The starting design was a 64-residue minibinder with a helix and three strands, set against an SH3b domain-containing protein from Bacillales. All structures and outcomes here were computed rather than measured, so every statement about binding is a prediction.

Target sequence: METTFSKKVKQWTLGLAVATFGVTTMAMPSESLVAEAASVKKYETTDALNLRTGASVKNKRILTIPKGGVVQYVSSHNGWYKVKYEGKTGYASAKYLKRVGSTMKKGSTSSIASSQYIKKTMDVEVTAYTFNHGANITASGRKLQVGYTAAPREIPFGSIVDIPSIEKQLGVKQLTVYDRGGAIKRLGTNKIRIDVAFPSYAQAIKFGRKTYKNVPVYVKR

Starting design: MRRRWRVEAPFYRHPPDQPMPVLVLKEIVEGYFTEEEALRIARRLESRYGKPGDSSRFHFYLMD

Computed backbone of the complex, before any changes:
């Protein structure tokens, strides 16, 4: 009986490599001029990032924002931003935040076209993950739950991926996009890969990898 | 039945003196495993490296 193990121990120690990770384009000139007048500024974490009670590392950690987490900017404090994240206000190092926004709309009152969702049909490749307890906070700031999914950035948080066989297996009404991940990518114009949270290792492993054609995706506005 | 699996388990610590959590370890185990063996691998990784206050996830990718 042969089992091939490839154990790869890789430990990142901090310092220089973390500092060079920042694409530090904090000055986002033209695209923010109009949208900022109409909406709050938003930033996305370039890596997992602690939210703290004050604008330095000496301050107590409130929580950790996952990589790809989206925060609302409040103010700048000497290399740190005061931000709001899922109902909590705190400080995060600006070096690991890049300007983004779900509000990149061309000066229109798109709230008037305001069904909460645009229905799209996509091909979806699904893998599975699971989690230990503790502070498993998703990129959206919600506590990770069975049936949440990690999806590519063009699929906003709160979007729904409707795959009835998975919903039945997990006992959930829907699969909701609240997470991001490194292996989660757009695979084509109407093709995505998502990762679905399962309740156990055994269930995630048994699920394996499946591809679904013509999946309804309700993309949140 | 043996399939080609990739089990990924990132582990993060939260040093109080740093603006970011630290990826302490990302275990990647690839090989031909049964489902039972892949399960055992994931449980062993959590047992060995999981610590209170750390965070981790477990991704199960079929590669074949």
């Amino acid at each position: 009986m042969e089992t091939t193990f490839s154990k790869k121990v890789k430990q990142w120690t901090l310092g220089l490599a973390v500092a060079t990770f920042g694409v530090t384009t904090m000055a986002m000139p033209s695209e923010s001029l109009v949208a900022e007048a109409a909406s709050v500024k938003k930033y996305e974490t370039t890596d997992a990032l602690n939210l703290r009670t004050g604008a330095s590392v000496k301050n107590k950690r409130i929580l950790t924002i996952p990589k790809g987490g989206v925060v609302q900017y409040v103010s700048s404090h000497n290399g740190w931003y005061k931000v709001k994240y899922e109902g909590k206000t705190g400080y995060a190092s600006a070096k690991y935040l890049k300007r983004v926004g779900s509000t990149m709309k061309k000066g229109s009152t798109s709230s008037i076209a305001s069904s909460q969702y645009i229905k799209k049909t996509m091909d979806v490749e699904v893998t599975a993950y699971t989690f230990n307890h503790g502070a498993n906070i998703t990129a959206s700031g919600r506590k990770l739950q069975v049936g949440y999914t990690a999806a590519p950035r063009e699929i906003p948080f709160g979007s729904i991926v409707d795959i009835p066989s998975i919903e039945k297996q997990l006992g959930v009404k829907q699969l909701t996009v609240y997470d991001r991940g490194g292996a989660i990518k757009r695979l084509g114009t109407n093709k995505i890969r998502i990762d679905v949270a399962f309740p156990s290792y055994a269930q995630a492993i048994k699920f394996g990898r499946k591809t679904y054609k013509n999946v309804p995706v309700y993309v949140k506005r | 039945m043996r399939r080609r699996w990739r089990v990924e388990a990132p582990f993060y610590r939260h040093p109080p003196d740093q603006p970011m959590p630290v990826l302490v370890l990302k275990e990647i185990v690839e090989g031909y495993f049964t489902e039972e063996e892949a399960l055992r691998i994931a449980r062993r990784l959590e047992s060995r490296y999981g610590k209170p206050g750390d965070s981790s996830r477990f991704h199960f990718y079929l590669m074949d």

The binder's third strand paired with a target strand, F58 and F60 making backbone hydrogen bonds to target T130 and A128. Alongside, binder R57 formed a salt bridge with target D179, and H59 hydrogen-bonded to target D195. The binder's helix lay against Y201 and I205 of a target helix, while its loop from H14 to P21 reached a separate patch around target N50 and Y96.

## Trial 1: E30R, A42Q, F58L, Y61V

These four changes underperformed the starting design by a wide margin in silico, and the complex could not be placed reliably. Binder A42 and F58 had rested against target Y201, and Y61 against target T127 and A183; E30 had no lasting contact. Shrinking two aromatics while enlarging A42 may have spoiled the fit, but no single change can be blamed.

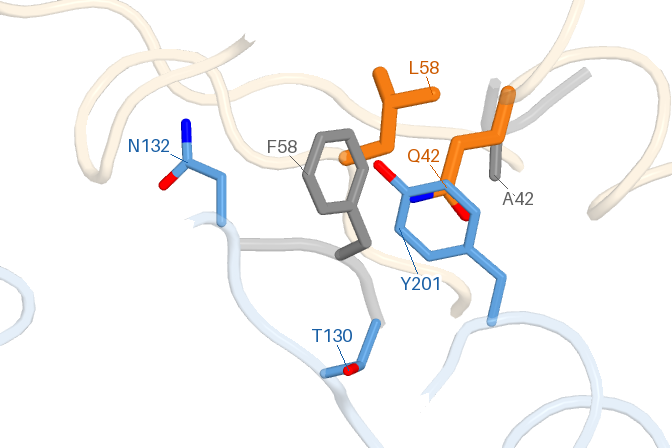
F58L and A42Q near target T130, N132 and Y201, with old side chains gray, new ones orange and target residues blue. Each close-up shows one of several predicted models, with close polar atoms joined by dashes; the text follows the consensus of the predictions, so the two can differ.

## Trial 2: Y12A

Y12A underperformed in silico. This first-strand tyrosine had no consistent target contact, so contacts do not explain why the docking became uncertain. Its ring may have supported the binder's own fold.

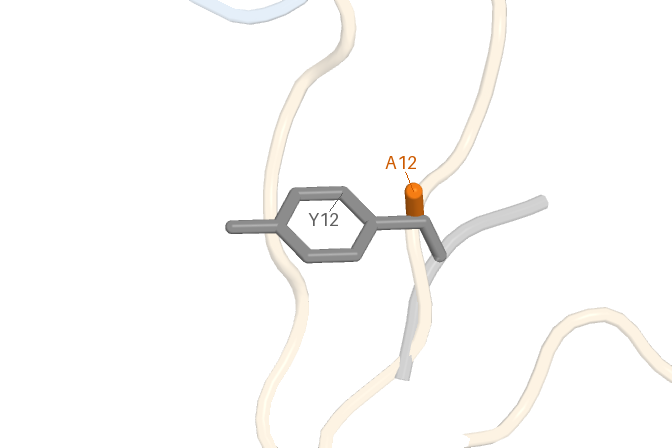
Y12A, with no target residue close enough to draw.

## Trial 3: P19G, H59R

The pair underperformed heavily in silico, leaving no dependable model of the complex. Binder P19 had nestled against target V57, W80, S93 and Y96, and H59 had touched target Y129 while bonding to D195. Glycine loosens a loop, and arginine may be too long for the histidine's place; either could have mattered.

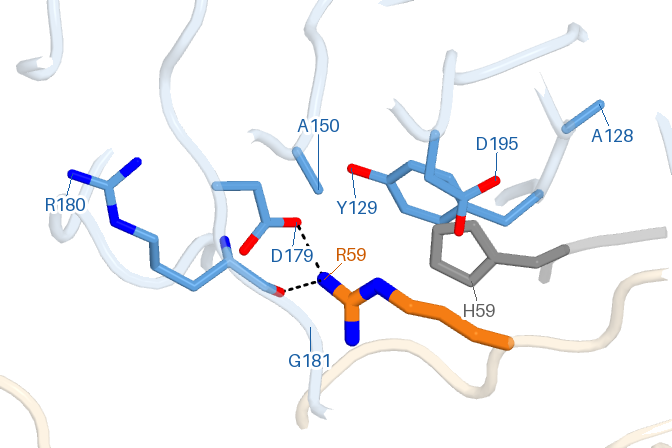
H59R among target residues including Y129, D179 and D195.

## Trial 4: E27P

With E27P, the design fell far short of the parent sequence in silico. The glutamate, in the second strand, had only grazed target K7, K8 and V9. Proline lacks a backbone NH, so a disrupted binder sheet could explain the uncertain docking.

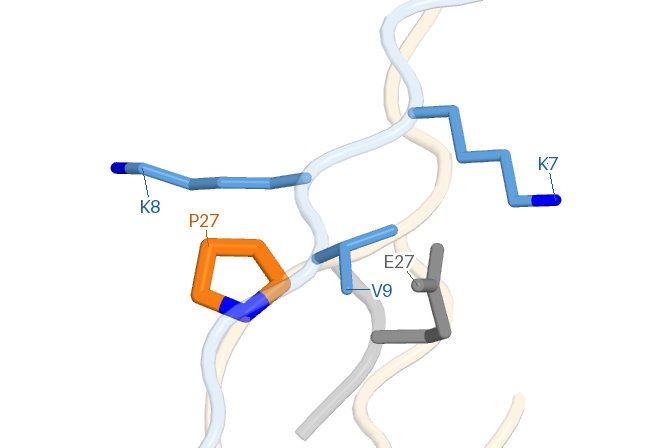
E27P near target K7, K8 and V9.

## Trial 5: V29A

V29A underperformed in silico, and its placement was unreliable. The valine had only brushed target F5 and S6. Alanine is smaller and favors strands less, which may have weakened the binder's second strand.

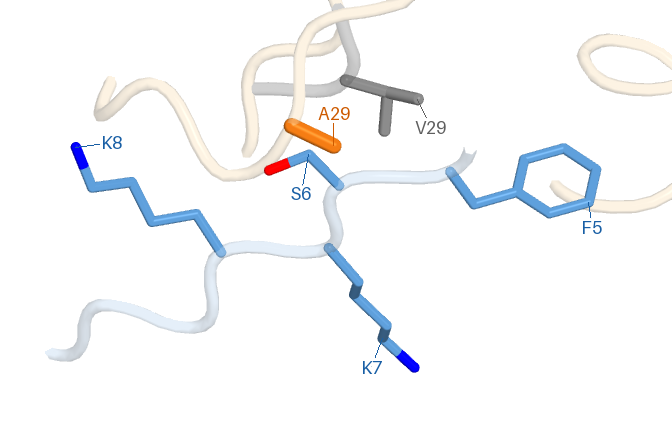
V29A near target F5, S6, K7 and K8.

## Trial 6: V24P

The V24P variant underperformed the parent sequence in silico and did not settle convincingly on the target. Binder V24 had made only slight contact with target Q11, so proline's disturbance of the second strand is the likelier cause.

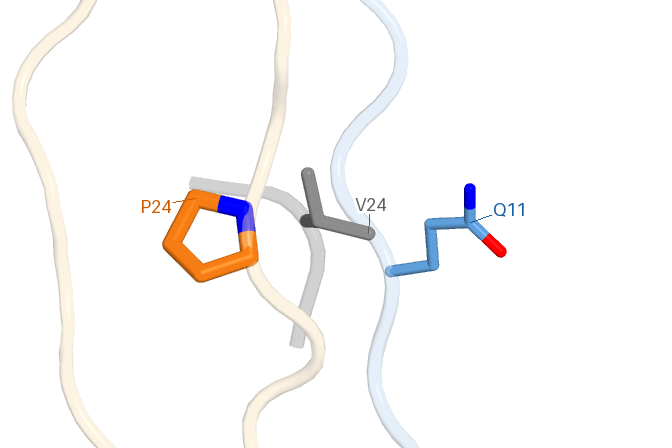
V24P near target Q11.

## Trial 7: V29L, L39M

Together these changes outperformed the parent sequence in silico and were carried forward. Binder M39 covered target Y201, A202 and I205 just as leucine had, and L29 had no lasting contact.

The binder also moved. Its S55 gained a hydrogen bond to the backbone of target A135, Y61 gained one to target D195, and R57 met target L144, while P19 and M20 lost part of their hold on the separate patch. The gain may reflect this repositioning more than either side chain.

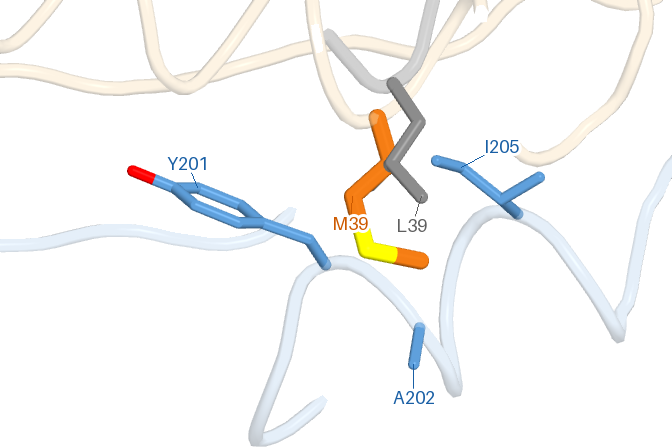
L39M against target Y201, A202 and I205.

## Trial 8: A38L

A38L outperformed in silico and joined the parent sequence. In the binder's helix, alanine had by now scarcely reached target I205, whereas leucine sat against it, plausibly burying more of this hydrophobic side chain. Binder D54 gained a backbone hydrogen bond to target N132, while the bonds from E46 to target Y201 and from S55 to target A135 disappeared.

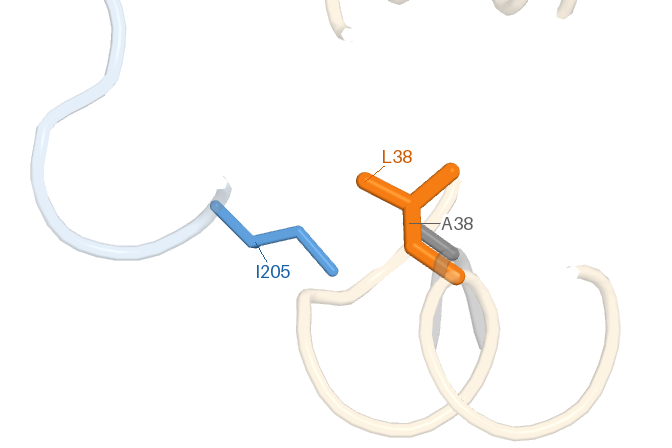
A38L beside target I205.

## Trial 9: L38I, D54S, F60L, D64L

This set underperformed badly in silico, with no trustworthy docking. Binder L38 had contacted target I205, and F60 had lain against target Y201, A204 and I205. The backbones of binder D54 and D64 had bonded to target N132 and R209, respectively. Losing the F60 ring or putting β-branched isoleucine in a helix could be costly, but neither was tested alone.

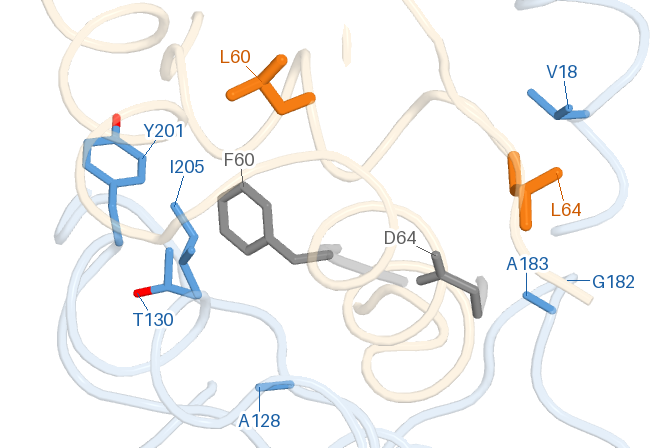
F60L and D64L, with target residues including A128, Y201 and I205.

## Trial 10: Y12A, M39L

In silico, this combination greatly underperformed the parent sequence. Binder M39 had touched target A202 and I205, and the variant's own contacts could not be read reliably. Y12A had already hurt on its own, making it a suspect despite its lack of contacts.

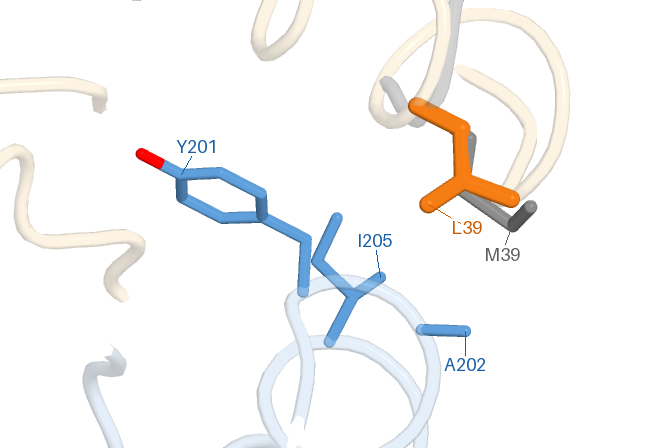
M39L near target Y201, A202 and I205.

## Trial 11: P10G, L29V, M39L, E46Q

This variant outperformed in silico and became the parent sequence. Two of its changes reversed trial 7: binder L39 touched target Y201 and I205 rather than A202 and I205, and V29 gave up leucine's contact with target F5. Position 10 stayed off the interface, and Q46 only skimmed target N132, H133 and Y201.

Backbone bonds from binder D54 and S56 to target N132 were lost, as was R57's contact with target Y129, so contacts do not readily explain the gain. Leucine at 39 was evidently acceptable here, adding to the suspicion of Y12A in trial 10.

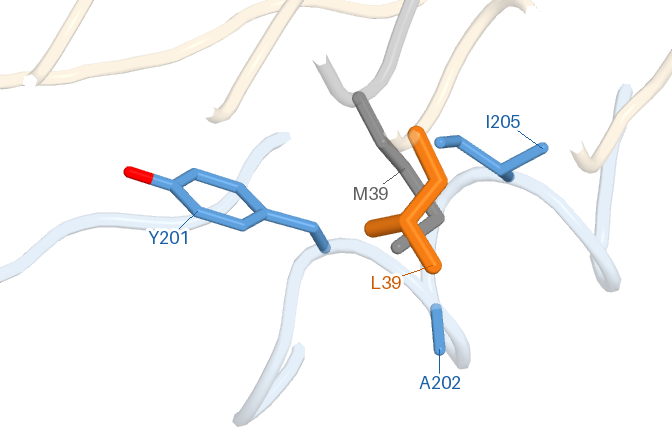
M39L beside target Y201, A202 and I205.

## Trial 12: L62F

L62F underperformed sharply in silico. At the end of the third strand, phenylalanine kept leucine's contacts with target G208 and R209, including the backbone bond to R209. The contacts leave the loss unexplained, though a bulky, rigid ring may fit this spot poorly.

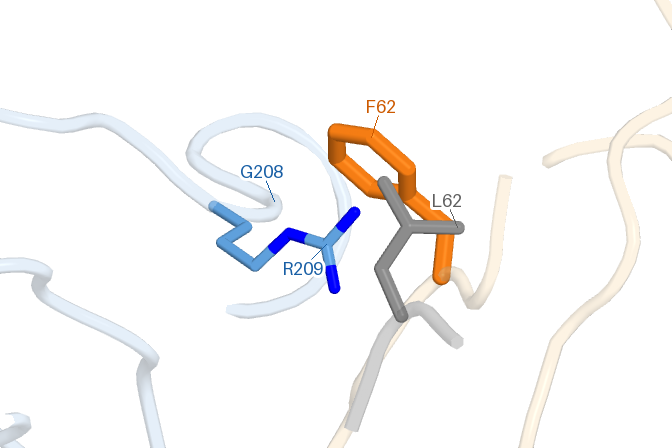
L62F against target G208 and R209.

## Trial 13: E30D, S55Y

These changes roughly matched the parent sequence in silico and were not kept. Binder Y55 leaned on target A135 and N136, which serine had merely brushed, and D30 lost a faint contact with target T4. The binder moved, but the added contact brought no net predicted benefit.

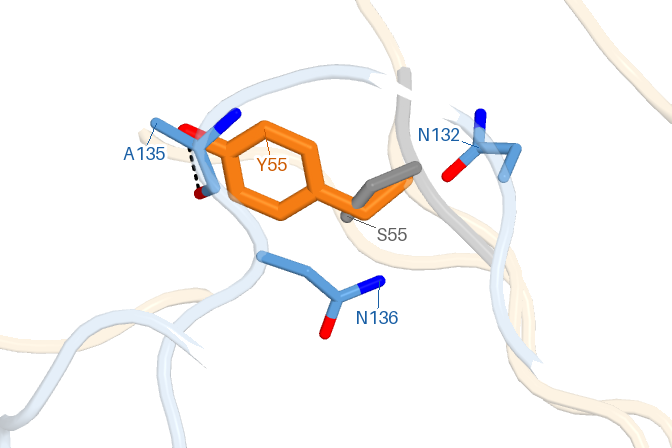
S55Y near target N132, A135 and N136.

## Trial 14: E27D, I28D

The double change underperformed in silico. Binder E27 had grazed target K8 and K10, and I28 target K8; neither aspartate kept a lasting contact. Aspartate suits strands poorly, so the cost may again have lain in the binder's sheet.

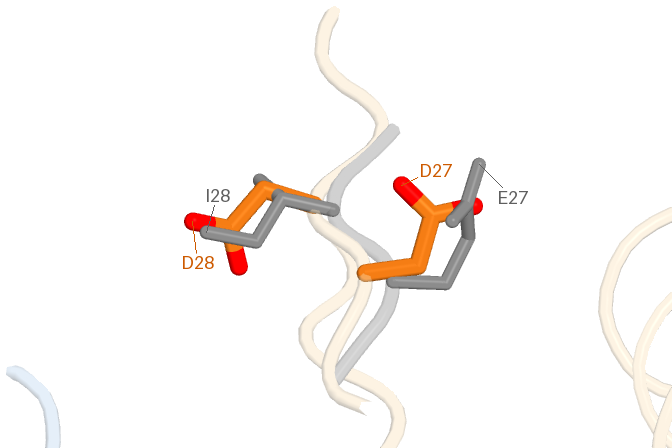
E27D and I28D, with no target residue close enough to draw.

## Trial 15: M63E

M63E performed about level with the parent sequence in silico and was set aside. Like methionine, this glutamate near the binder's C-terminus only skimmed target R209, forming no salt bridge despite the opposite charges. The binder shifted, bringing its H14 against target A135.

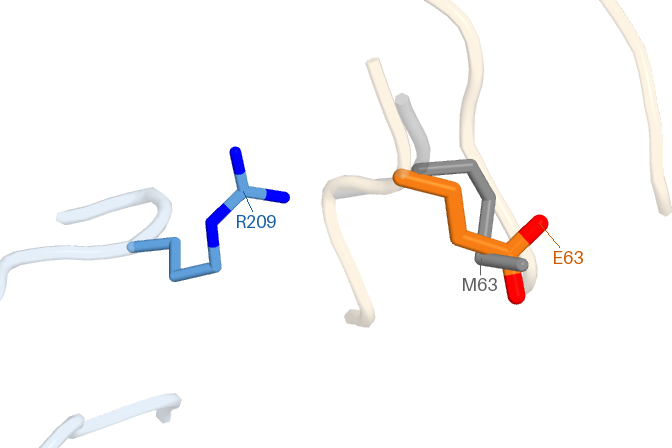
M63E near target R209.

## Trial 16: W5Y, V24P, S55W, S56M

The four together underperformed severely in silico, and their docking was uncertain. Binder W5 had covered target I205 and G208, S56 had bonded to target N132 through backbone and side chain, and V24 and S55 had made only glancing contacts. V24P had been harmful alone, but the others may have contributed.

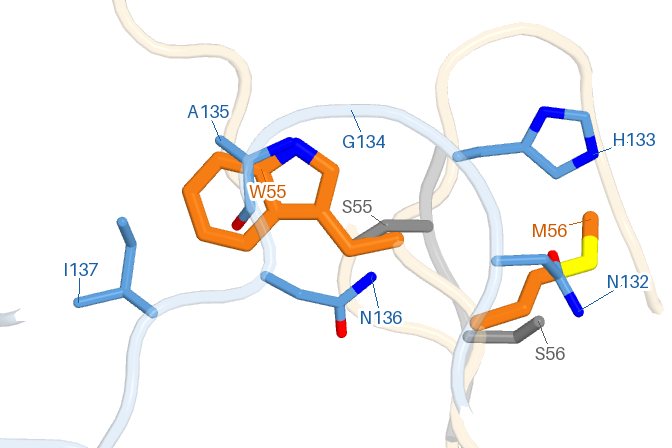
S55W and S56M beside the target loop from N132 to I137.

## Trial 17: R57L, F58L

The two leucines underperformed by a large margin in silico, and the binder sat differently. Its L57 touched target Y129 and F131 but lost arginine's salt bridge to target D179 and hydrogen bond to the backbone of target I137. Binder L58 still paired with target T130 and touched Y201. The lost polar bonds are a plausible cause, though F58L was also present in the poor result of trial 1.

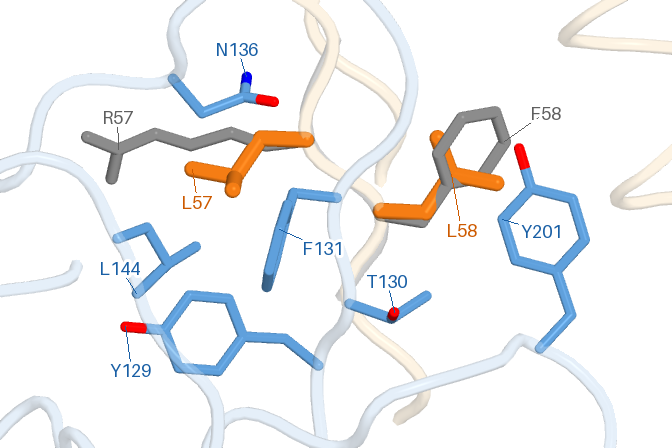
R57L and F58L among target residues including Y129, T130, F131 and Y201.

## Trial 18: L23F, S56M

This pair performed on a par with the parent sequence in silico and was not adopted. Binder F23 only brushed target T13, where leucine had sat firmly. M56 lacked serine's side-chain bond but kept the backbone pairing with target N132 and added a backbone bond to target N136. The binder shifted, bringing its Y12 against target I137, T138 and A139. Position 56 thus seemed to rely mainly on its backbone.

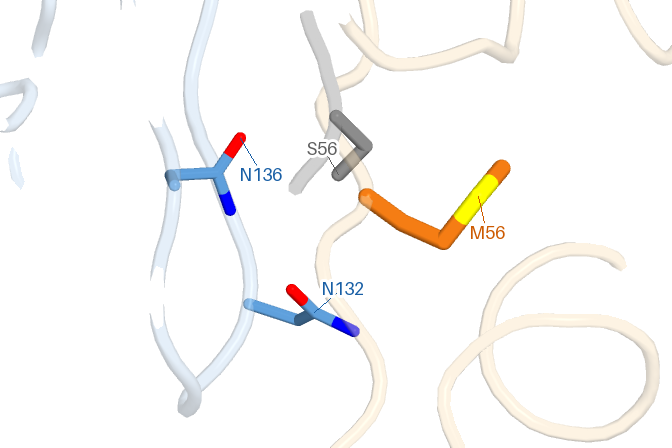
S56M beside target N132 and N136.

## What the target favors

The best design came from trial 11 and far outperformed the start in silico, with a confidently predicted interface. Its net changes were P10G, A38L and E46Q. Binder M20 and P21 now lay against target I137 rather than their original patch.

Final design: MRRRWRVEAGFYRHPPDQPMPVLVLKEIVEGYFTEEELLRIARRLQSRYGKPGDSSRFHFYLMD

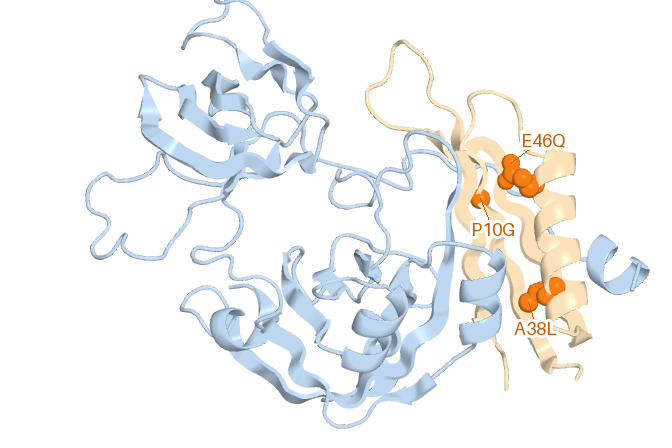
The final complex, with the target pale blue, the binder pale orange and side chains that differ from the start as orange spheres.

The predictions favor a binder strand whose positions 56, 58 and 60 pair with the backbone of target N132, T130 and A128. Along it, they favor keeping R57 for target D179, H59 for target D195, aromatics at 58, 60 and 61, and leucine rather than phenylalanine at 62, beside target G208 and R209. Of these, only position 62 was tested alone.

Target Y201 and I205 appear to want hydrophobic cover, supplied by binder W5, L38, F58, F60 and either leucine or methionine at 39. Leucine at 38 was the one improvement isolated to a single change.

Binder positions 55 and 63 offered little predicted gain. The predictions argue against stripping Y12 or V29 to alanine, and against prolines or paired aspartates in the second strand, where residues that hardly met the target may still have held the binder in shape.